A phenylalanine on a β-strand, flanked by aliphatic side chains and a second phenylalanine, marked the site addressed on the bacterial endoribonuclease YbeY. Acidic residues lined one edge of this patch and basic residues another. The binder was a helical miniprotein of 65 residues. None of its versions was made or assayed; all structures and outcomes were computed.

Target sequence: MSLSITKRTKKPLPRLSFESMKNKVLGKKYNLSLVFSGDTLMKRLNKKYRKKDYAPNVLSFPIDKEEGEIFISTSVAERESKKFAMSYKSFIGYLFIHGMLHLKGHRHGSKMNRMERELLKSFRLS

Starting binder: MERLESMSEPEKREAVKRLVRKLRRKIRAAGERASEEMWMMLIILLSALRDGDYEDVQPVFDALQ

Modelled complex:
Amino acid sequence: MSLSITKRTKKPLPRLSFESMKNKVLGKKYNLSLVFSGDTLMKRLNKKYRKKDYAPNVLSFPIDKEEGEIFISTSVAERESKKFAMSYKSFIGYLFIHGMLHLKGHRHGSKMNRMERELLKSFRLS
Amino acid sequence: MERLESMSEPEKREAVKRLVRKLRRKIRAAGERASEEMWMMLIILLSALRDGDYEDVQPVFDALQ
Repeated sequence: MSLSITKRTKKPLPRLSFESMKNKVLGKKYNLSLVFSGDTLMKRLNKKYRKKDYAPNVLSFPIDKEEGEIFISTSVAERESKKFAMSYKSFIGYLFIHGMLHLKGHRHGSKMNRMERELLKSFRLS
Repeated sequence: MERLESMSEPEKREAVKRLVRKLRRKIRAAGERASEEMWMMLIILLSALRDGDYEDVQPVFDALQ
């Protein structure tokens, strides 16, 4: 109800407790839309609307105080998980946590890194 | 036809929020038939809200009227 998941890719999604993770980080009242995207959308976004040389693996979009949207690229996530010697499941879990912390207004840094590690541990993904 | 350039920042933000919610409903109703252009329009609107930059929004606004 407060979490909508849309799969736009043929890659299997890991069995994660997405709703429990969302409720832990954002609270039950937060309305979150989570989209697992394919390559085409992320390539177009990267080319047209970003000044970066790489496609992002996760994008977070706050809409309102308790409303937001997260896009995760499954193909980028799979490739990057191999680079970090992480399972696909754990890496998707990490990206989801990362995206939600950004929705809360957290910025990259040691504090955010600590929160990510603790949340990964609490969901047995590290 | 509404012109975003004549709106204040809060008015633009509220108008774009309404469009995001409208477009989400259209995408959900379309299911697998939702076009790549619908998804790109959604990203444009979401980016505008995140960045406070409405430069690319007017064509999307017109298309969704």

The first round put lysine in place of the binder's Arg50, which lay on helix 2 against target Phe61, near the like charge of the target's own Arg50. The variant was predicted to be about as good a binder as the starting design, which remained the incumbent, or best design so far. Lysine kept the packing and hydrogen-bonded to the backbone of target Ser60, without evident profit.

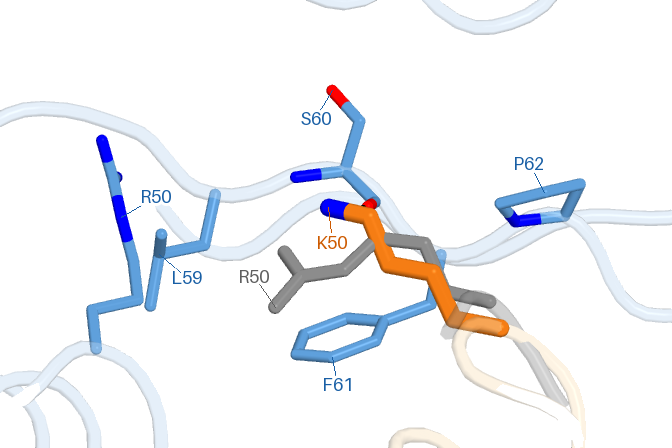
Lysine (orange) in place of binder Arg50 (gray), with target residues including Arg50, Ser60 and Phe61 in blue. In every panel, a dashed line is a polar contact in that particular model; the discussion ignores those that don't recur across predictions.

Round two put methionine in place of Leu46 and phenylalanine in place of Leu49. Both helix 2 leucines touched target Ile63, and Leu46 also met Phe61, Glu69 and Phe71. According to the prediction, the variant bound far worse than the incumbent. It could not be placed reliably, so no contacts explained the loss.

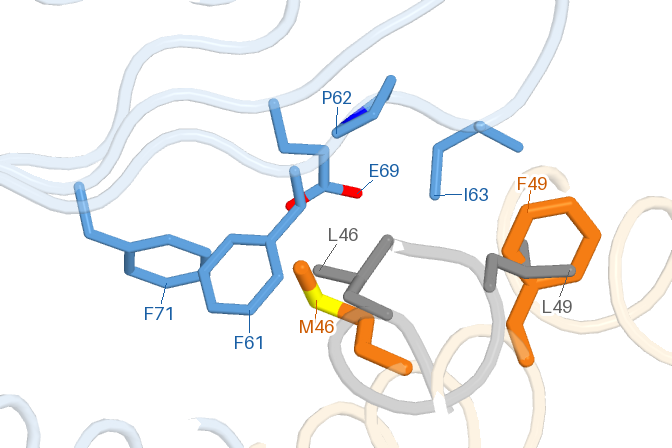
Methionine and phenylalanine in place of Leu46 and Leu49, near target Phe61 and Ile63.

Round three combined phenylalanine in place of Lys17, tyrosine in place of Ile43 and, again, methionine in place of Leu46. Lys17, on helix 1, had paired with target Asp64, while Ile43, on helix 2, had rested on target Leu41, Leu45 and Phe71. Predicted binding moved steeply downward. No trustworthy pose emerged, and the blame could not be apportioned.

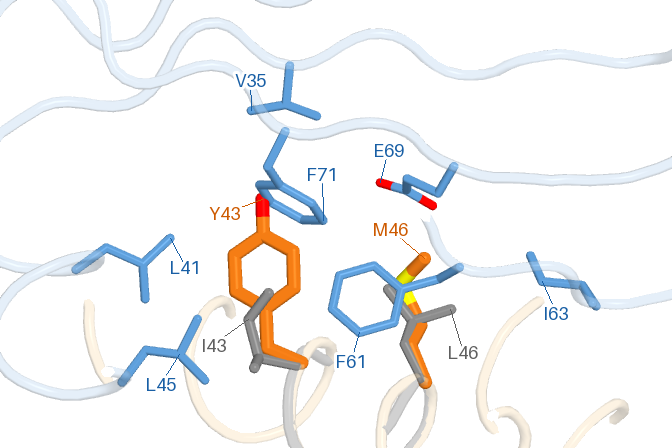
Tyrosine and methionine in place of Ile43 and Leu46, overlaid on the earlier pose near target Leu45, Phe61 and Phe71.

Round four put phenylalanine in place of Met40, which touched target Arg44, and retried lysine in place of Arg50. Here modelled binding improved, and both replacements entered the incumbent. The ring lay across target Leu41, Arg44 and Lys48. Since the lysine alone had been neutral, the gain probably came from phenylalanine covering the leucine and the hydrocarbon stems of the basic residues.

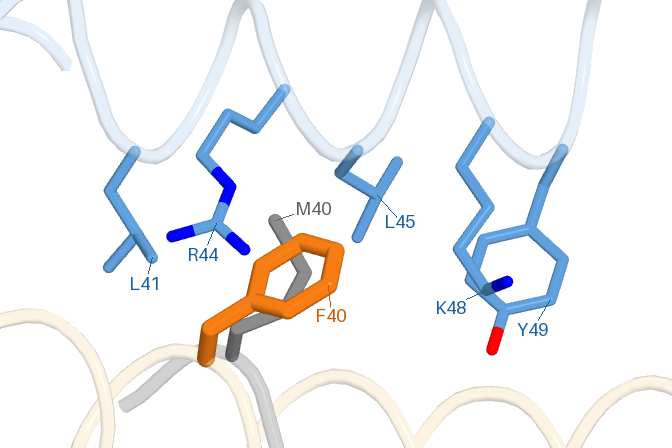
Phenylalanine in place of Met40, beside target Leu41, Arg44 and Lys48.

Round five put arginine in place of Glu37, by then paired with target Arg44, and aspartate in place of Trp39, which spanned target Thr6, Arg8, Val35, Leu41 and Phe71. The computed interaction suffered severely. Arg37 found no steady partner, and Asp39 formed a salt bridge with target Arg8 but otherwise retained only Leu41. The new ion pair apparently could not repay the loss of both the old one and the broad indole surface.

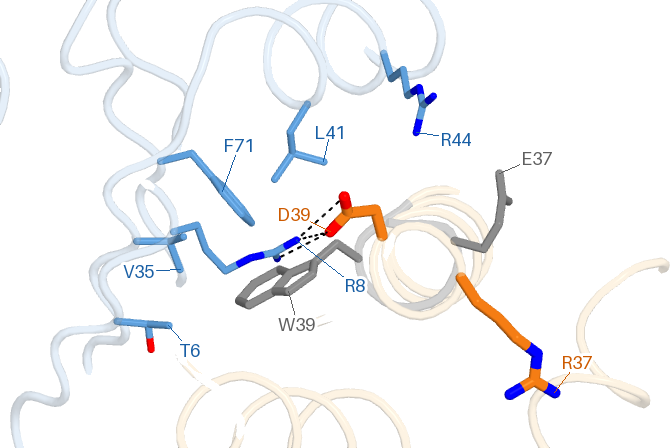
Arginine and aspartate in place of Glu37 and Trp39, near target Arg8, Leu41 and Arg44.

Round six tried glutamate in place of the same Trp39, with phenylalanine in place of Ile43, which touched target Leu41, Leu45, Phe61 and Phe71. The complex was predicted to be far less tight than the incumbent's. Glu39 paired with target Arg8 and Phe43 reached target Tyr49 and Leu59, but neither touched Phe71. Poorer coverage of the nonpolar centre was a plausible cause.

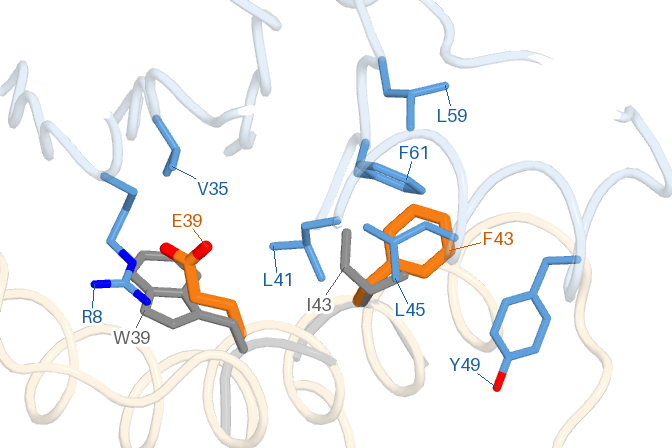
Glutamate and phenylalanine in place of Trp39 and Ile43, near target Arg8, Leu45 and Tyr49.

Round seven put methionine in place of Lys17 and serine in place of the loop residue Asp56, the respective salt-bridge partners of target Asp64 and Lys48. The variant was a worse predicted binder than the incumbent. Methionine still leaned on Asp64 and serine grazed Lys48, but neither carried a charge, which suggested that one or both bridges mattered.

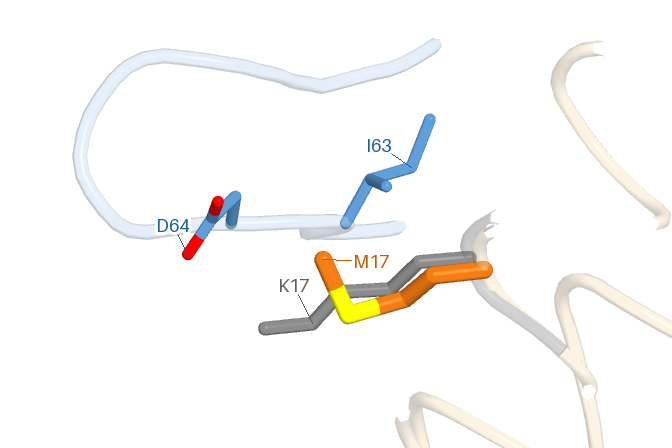
Methionine in place of Lys17, beside target Ile63 and Asp64.

Round eight put tyrosine in place of Arg24, which bridged from helix 1 to target Glu67 and Glu69, and isoleucine in place of Leu42, which only brushed target Glu69 and Phe71. By the prediction, the variant bound much worse. Tyrosine hydrogen-bonded to Glu69, and isoleucine scarcely reached Phe71. Removing a cation from between two carboxylates seemed the likelier cause, although it was not isolated.

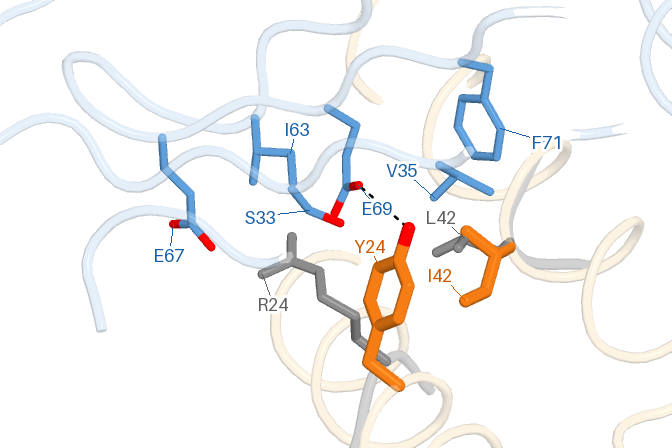
Tyrosine and isoleucine in place of Arg24 and Leu42, near target Glu67, Glu69 and Phe71.

Round nine brought glutamate in place of Arg21, threonine in place of Glu37 and phenylalanine in place of Leu49. On the target, the arginine had engaged Asp64 and Glu67, the glutamate Arg44 and the leucine Ile63. The direction of computed binding was sharply downward. Phe49 kept its contact, but Thr37 had no steady partner and Glu21 faced the like charge of target Glu67. Repulsion probably compounded the loss of salt bridges.

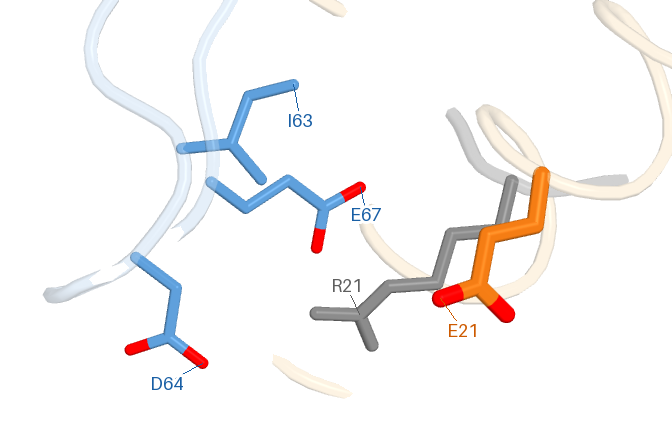
Glutamate in place of Arg21, beside target Asp64 and Glu67.

Round ten put glutamate in place of Arg24, serine in place of Ile43 and tyrosine in place of Leu46. The arginine had paired with target Glu67 and Glu69, and the other two had touched both central phenylalanines. The upshot was a large deterioration in predicted binding. Without a dependable pose, charge repulsion and disrupted packing remained conjectures.

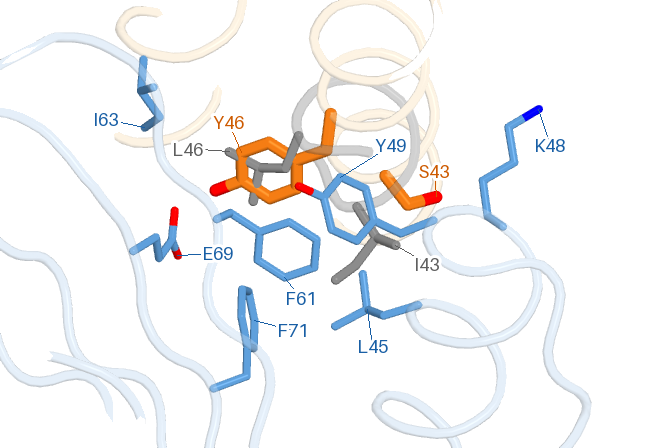
Serine and tyrosine in place of Ile43 and Leu46, near target Leu45, Phe61 and Phe71.

Round eleven made a single replacement, isoleucine in place of Leu46, amid target Phe61, Ile63, Glu69 and Phe71. The modelled interaction suffered greatly. The isomer lost Glu69, while binder Ile43 parted from target Phe71 and binder Phe40 from target Leu41 and Lys48. Branching nearer the backbone may have changed how the whole helix was seated, showing how much shape could matter at equal size.

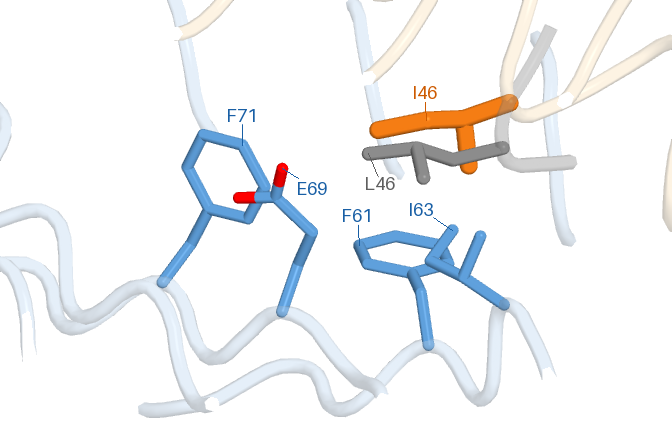
Isoleucine in place of Leu46, among target Phe61, Ile63, Glu69 and Phe71.

Round twelve put methionine in place of Ile43, against target Leu41, Leu45, Phe61 and Phe71. The complex was predicted to hold more tightly, and the variant became the incumbent. Methionine had the same partners, while binder Phe40 gained target Leu45 and binder Arg28 lost a hydrogen bond to target Ser4. The contacts explained little, though a flexible, unbranched chain may have fitted the hollow more closely.

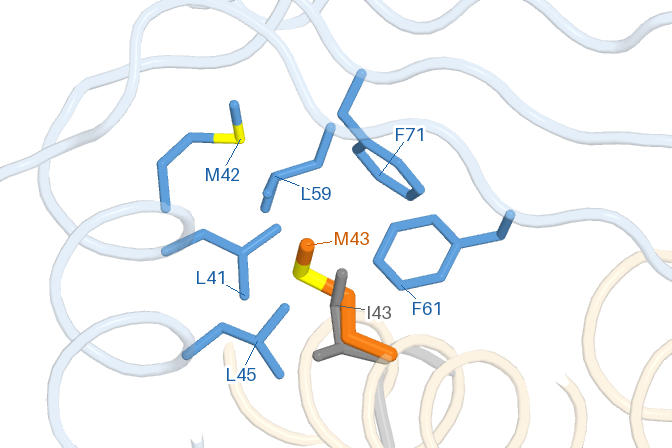
Methionine in place of Ile43, among target Leu41, Leu45, Phe61 and Phe71.

Round thirteen combined isoleucine in place of Val16, phenylalanine in place of Leu42 and glutamine in place of Ser47. The valine had no steady target contact, the leucine skimmed target Glu69 and Phe71, and the serine touched target Tyr49. On balance, predicted binding improved, and all three were carried forward. Ile16 stayed out of the interface, Phe42 settled against Glu69 and Phe71, and Gln47 added target Phe61 and a hydrogen bond to target Arg50. The longer reach at either 42 or 47 could have contributed.

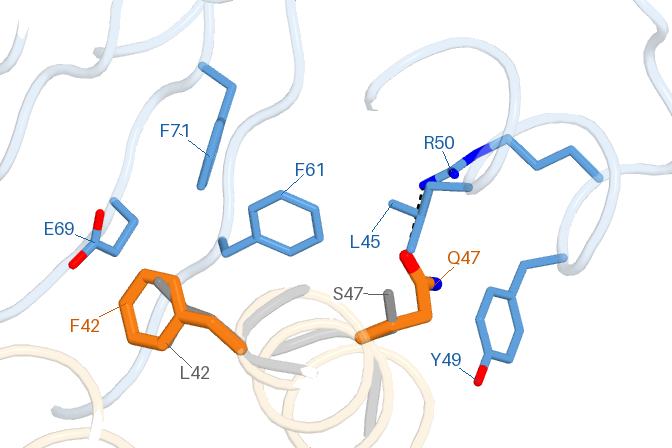
Phenylalanine and glutamine in place of Leu42 and Ser47, near target Tyr49, Arg50, Glu69 and Phe71.

Round fourteen put tyrosine in place of Phe42, over target Glu69 and Phe71, and valine in place of Asp51, which hardly reached target Tyr49. The variant was about as good a predicted binder as the incumbent and was not kept. Tyrosine preserved the packing and hydrogen-bonded to Glu69, while valine made no lasting contact. The new bond may merely have repaid the cost of displacing water.

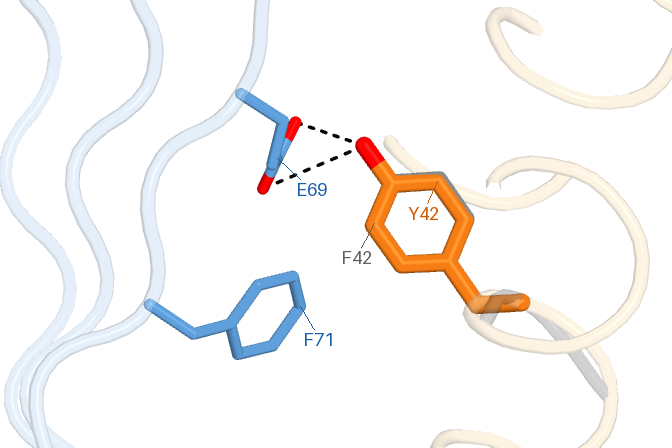
Tyrosine in place of Phe42, beside target Glu69 and Phe71.

Round fifteen put aspartate in place of Lys17, the partner of target Ile63 and Asp64, and serine in place of Asp56, which held target Lys48 and Tyr49. According to the prediction, the variant bound far worse. Serine hydrogen-bonded to Lys48, but aspartate found no steady contact, the pose shifted, and binder Arg21 lost its salt bridges. The fall exceeded that of round seven, suggesting that an acid at 17 was worse than a neutral residue, although the incumbents differed.

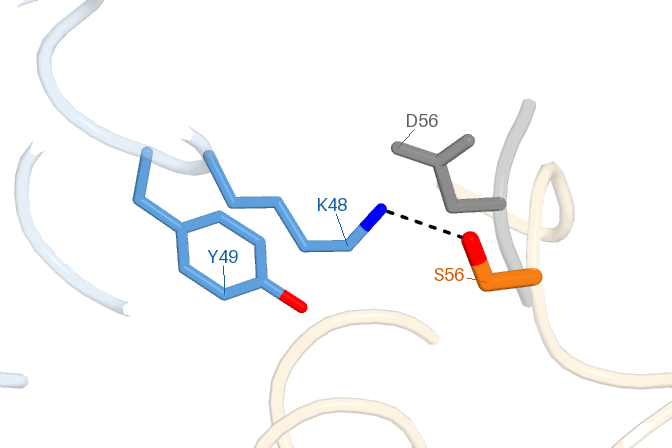
Serine in place of Asp56, beside target Lys48 and Tyr49.

Round sixteen put methionine in place of Gln47, which touched target Tyr49 and Phe61 and hydrogen-bonded to target Arg50. Computed binding showed no clear movement, and the incumbent stood. Methionine traded the hydrogen bond for contact with target Leu45, while binder Asp51 paired with target Arg50, apparently an even exchange.

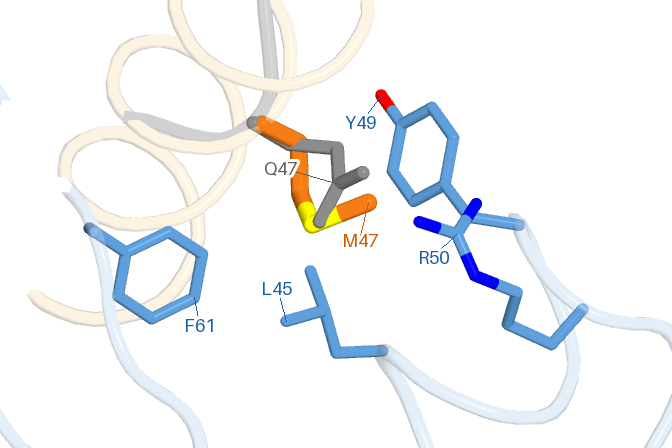
Methionine in place of Gln47, among target Leu45, Tyr49, Arg50 and Phe61.

The best design was therefore that of round thirteen, carrying Ile16, Phe40, Phe42, Met43, Gln47 and Lys50. It was predicted to bind far better than the start, through a confidently modelled interface.

Final binder: MERLESMSEPEKREAIKRLVRKLRRKIRAAGERASEEMWFMFMILLQALKDGDYEDVQPVFDALQ

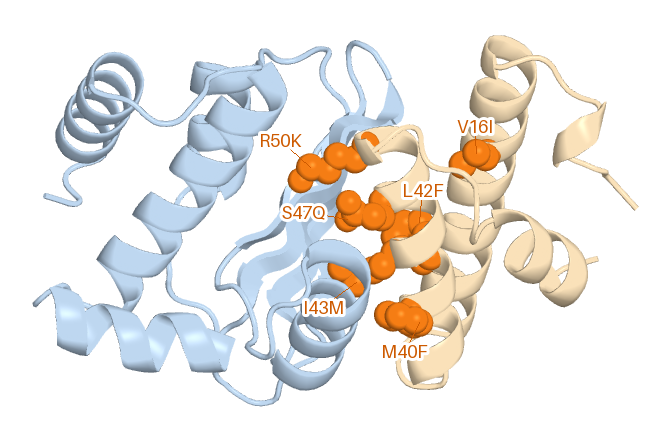
The final complex, with the target pale blue, the binder pale orange and side chains that differ from the start as orange spheres.

The predictions favored a nonpolar face on helix 2 laid over target Leu41, Leu45, Phe61 and Phe71. On the binder, this meant tryptophan at 39, phenylalanine at 40, methionine at 43 and leucine at 46, with phenylalanine or tyrosine at 42 and glutamine or methionine at 47. Around that core they favored complementary charges: binder Lys17, Arg21 and Arg24 toward target Asp64, Glu67 and Glu69, and binder Glu36, Glu37 and Asp56 toward target Arg8, Arg44 and Lys48. They disfavored isoleucine at 46 and, on the evidence of combined replacements only, acids at 39, aromatic rings at 43 or 49, methionine or tyrosine at 46, and the removal or reversal of the surrounding charges.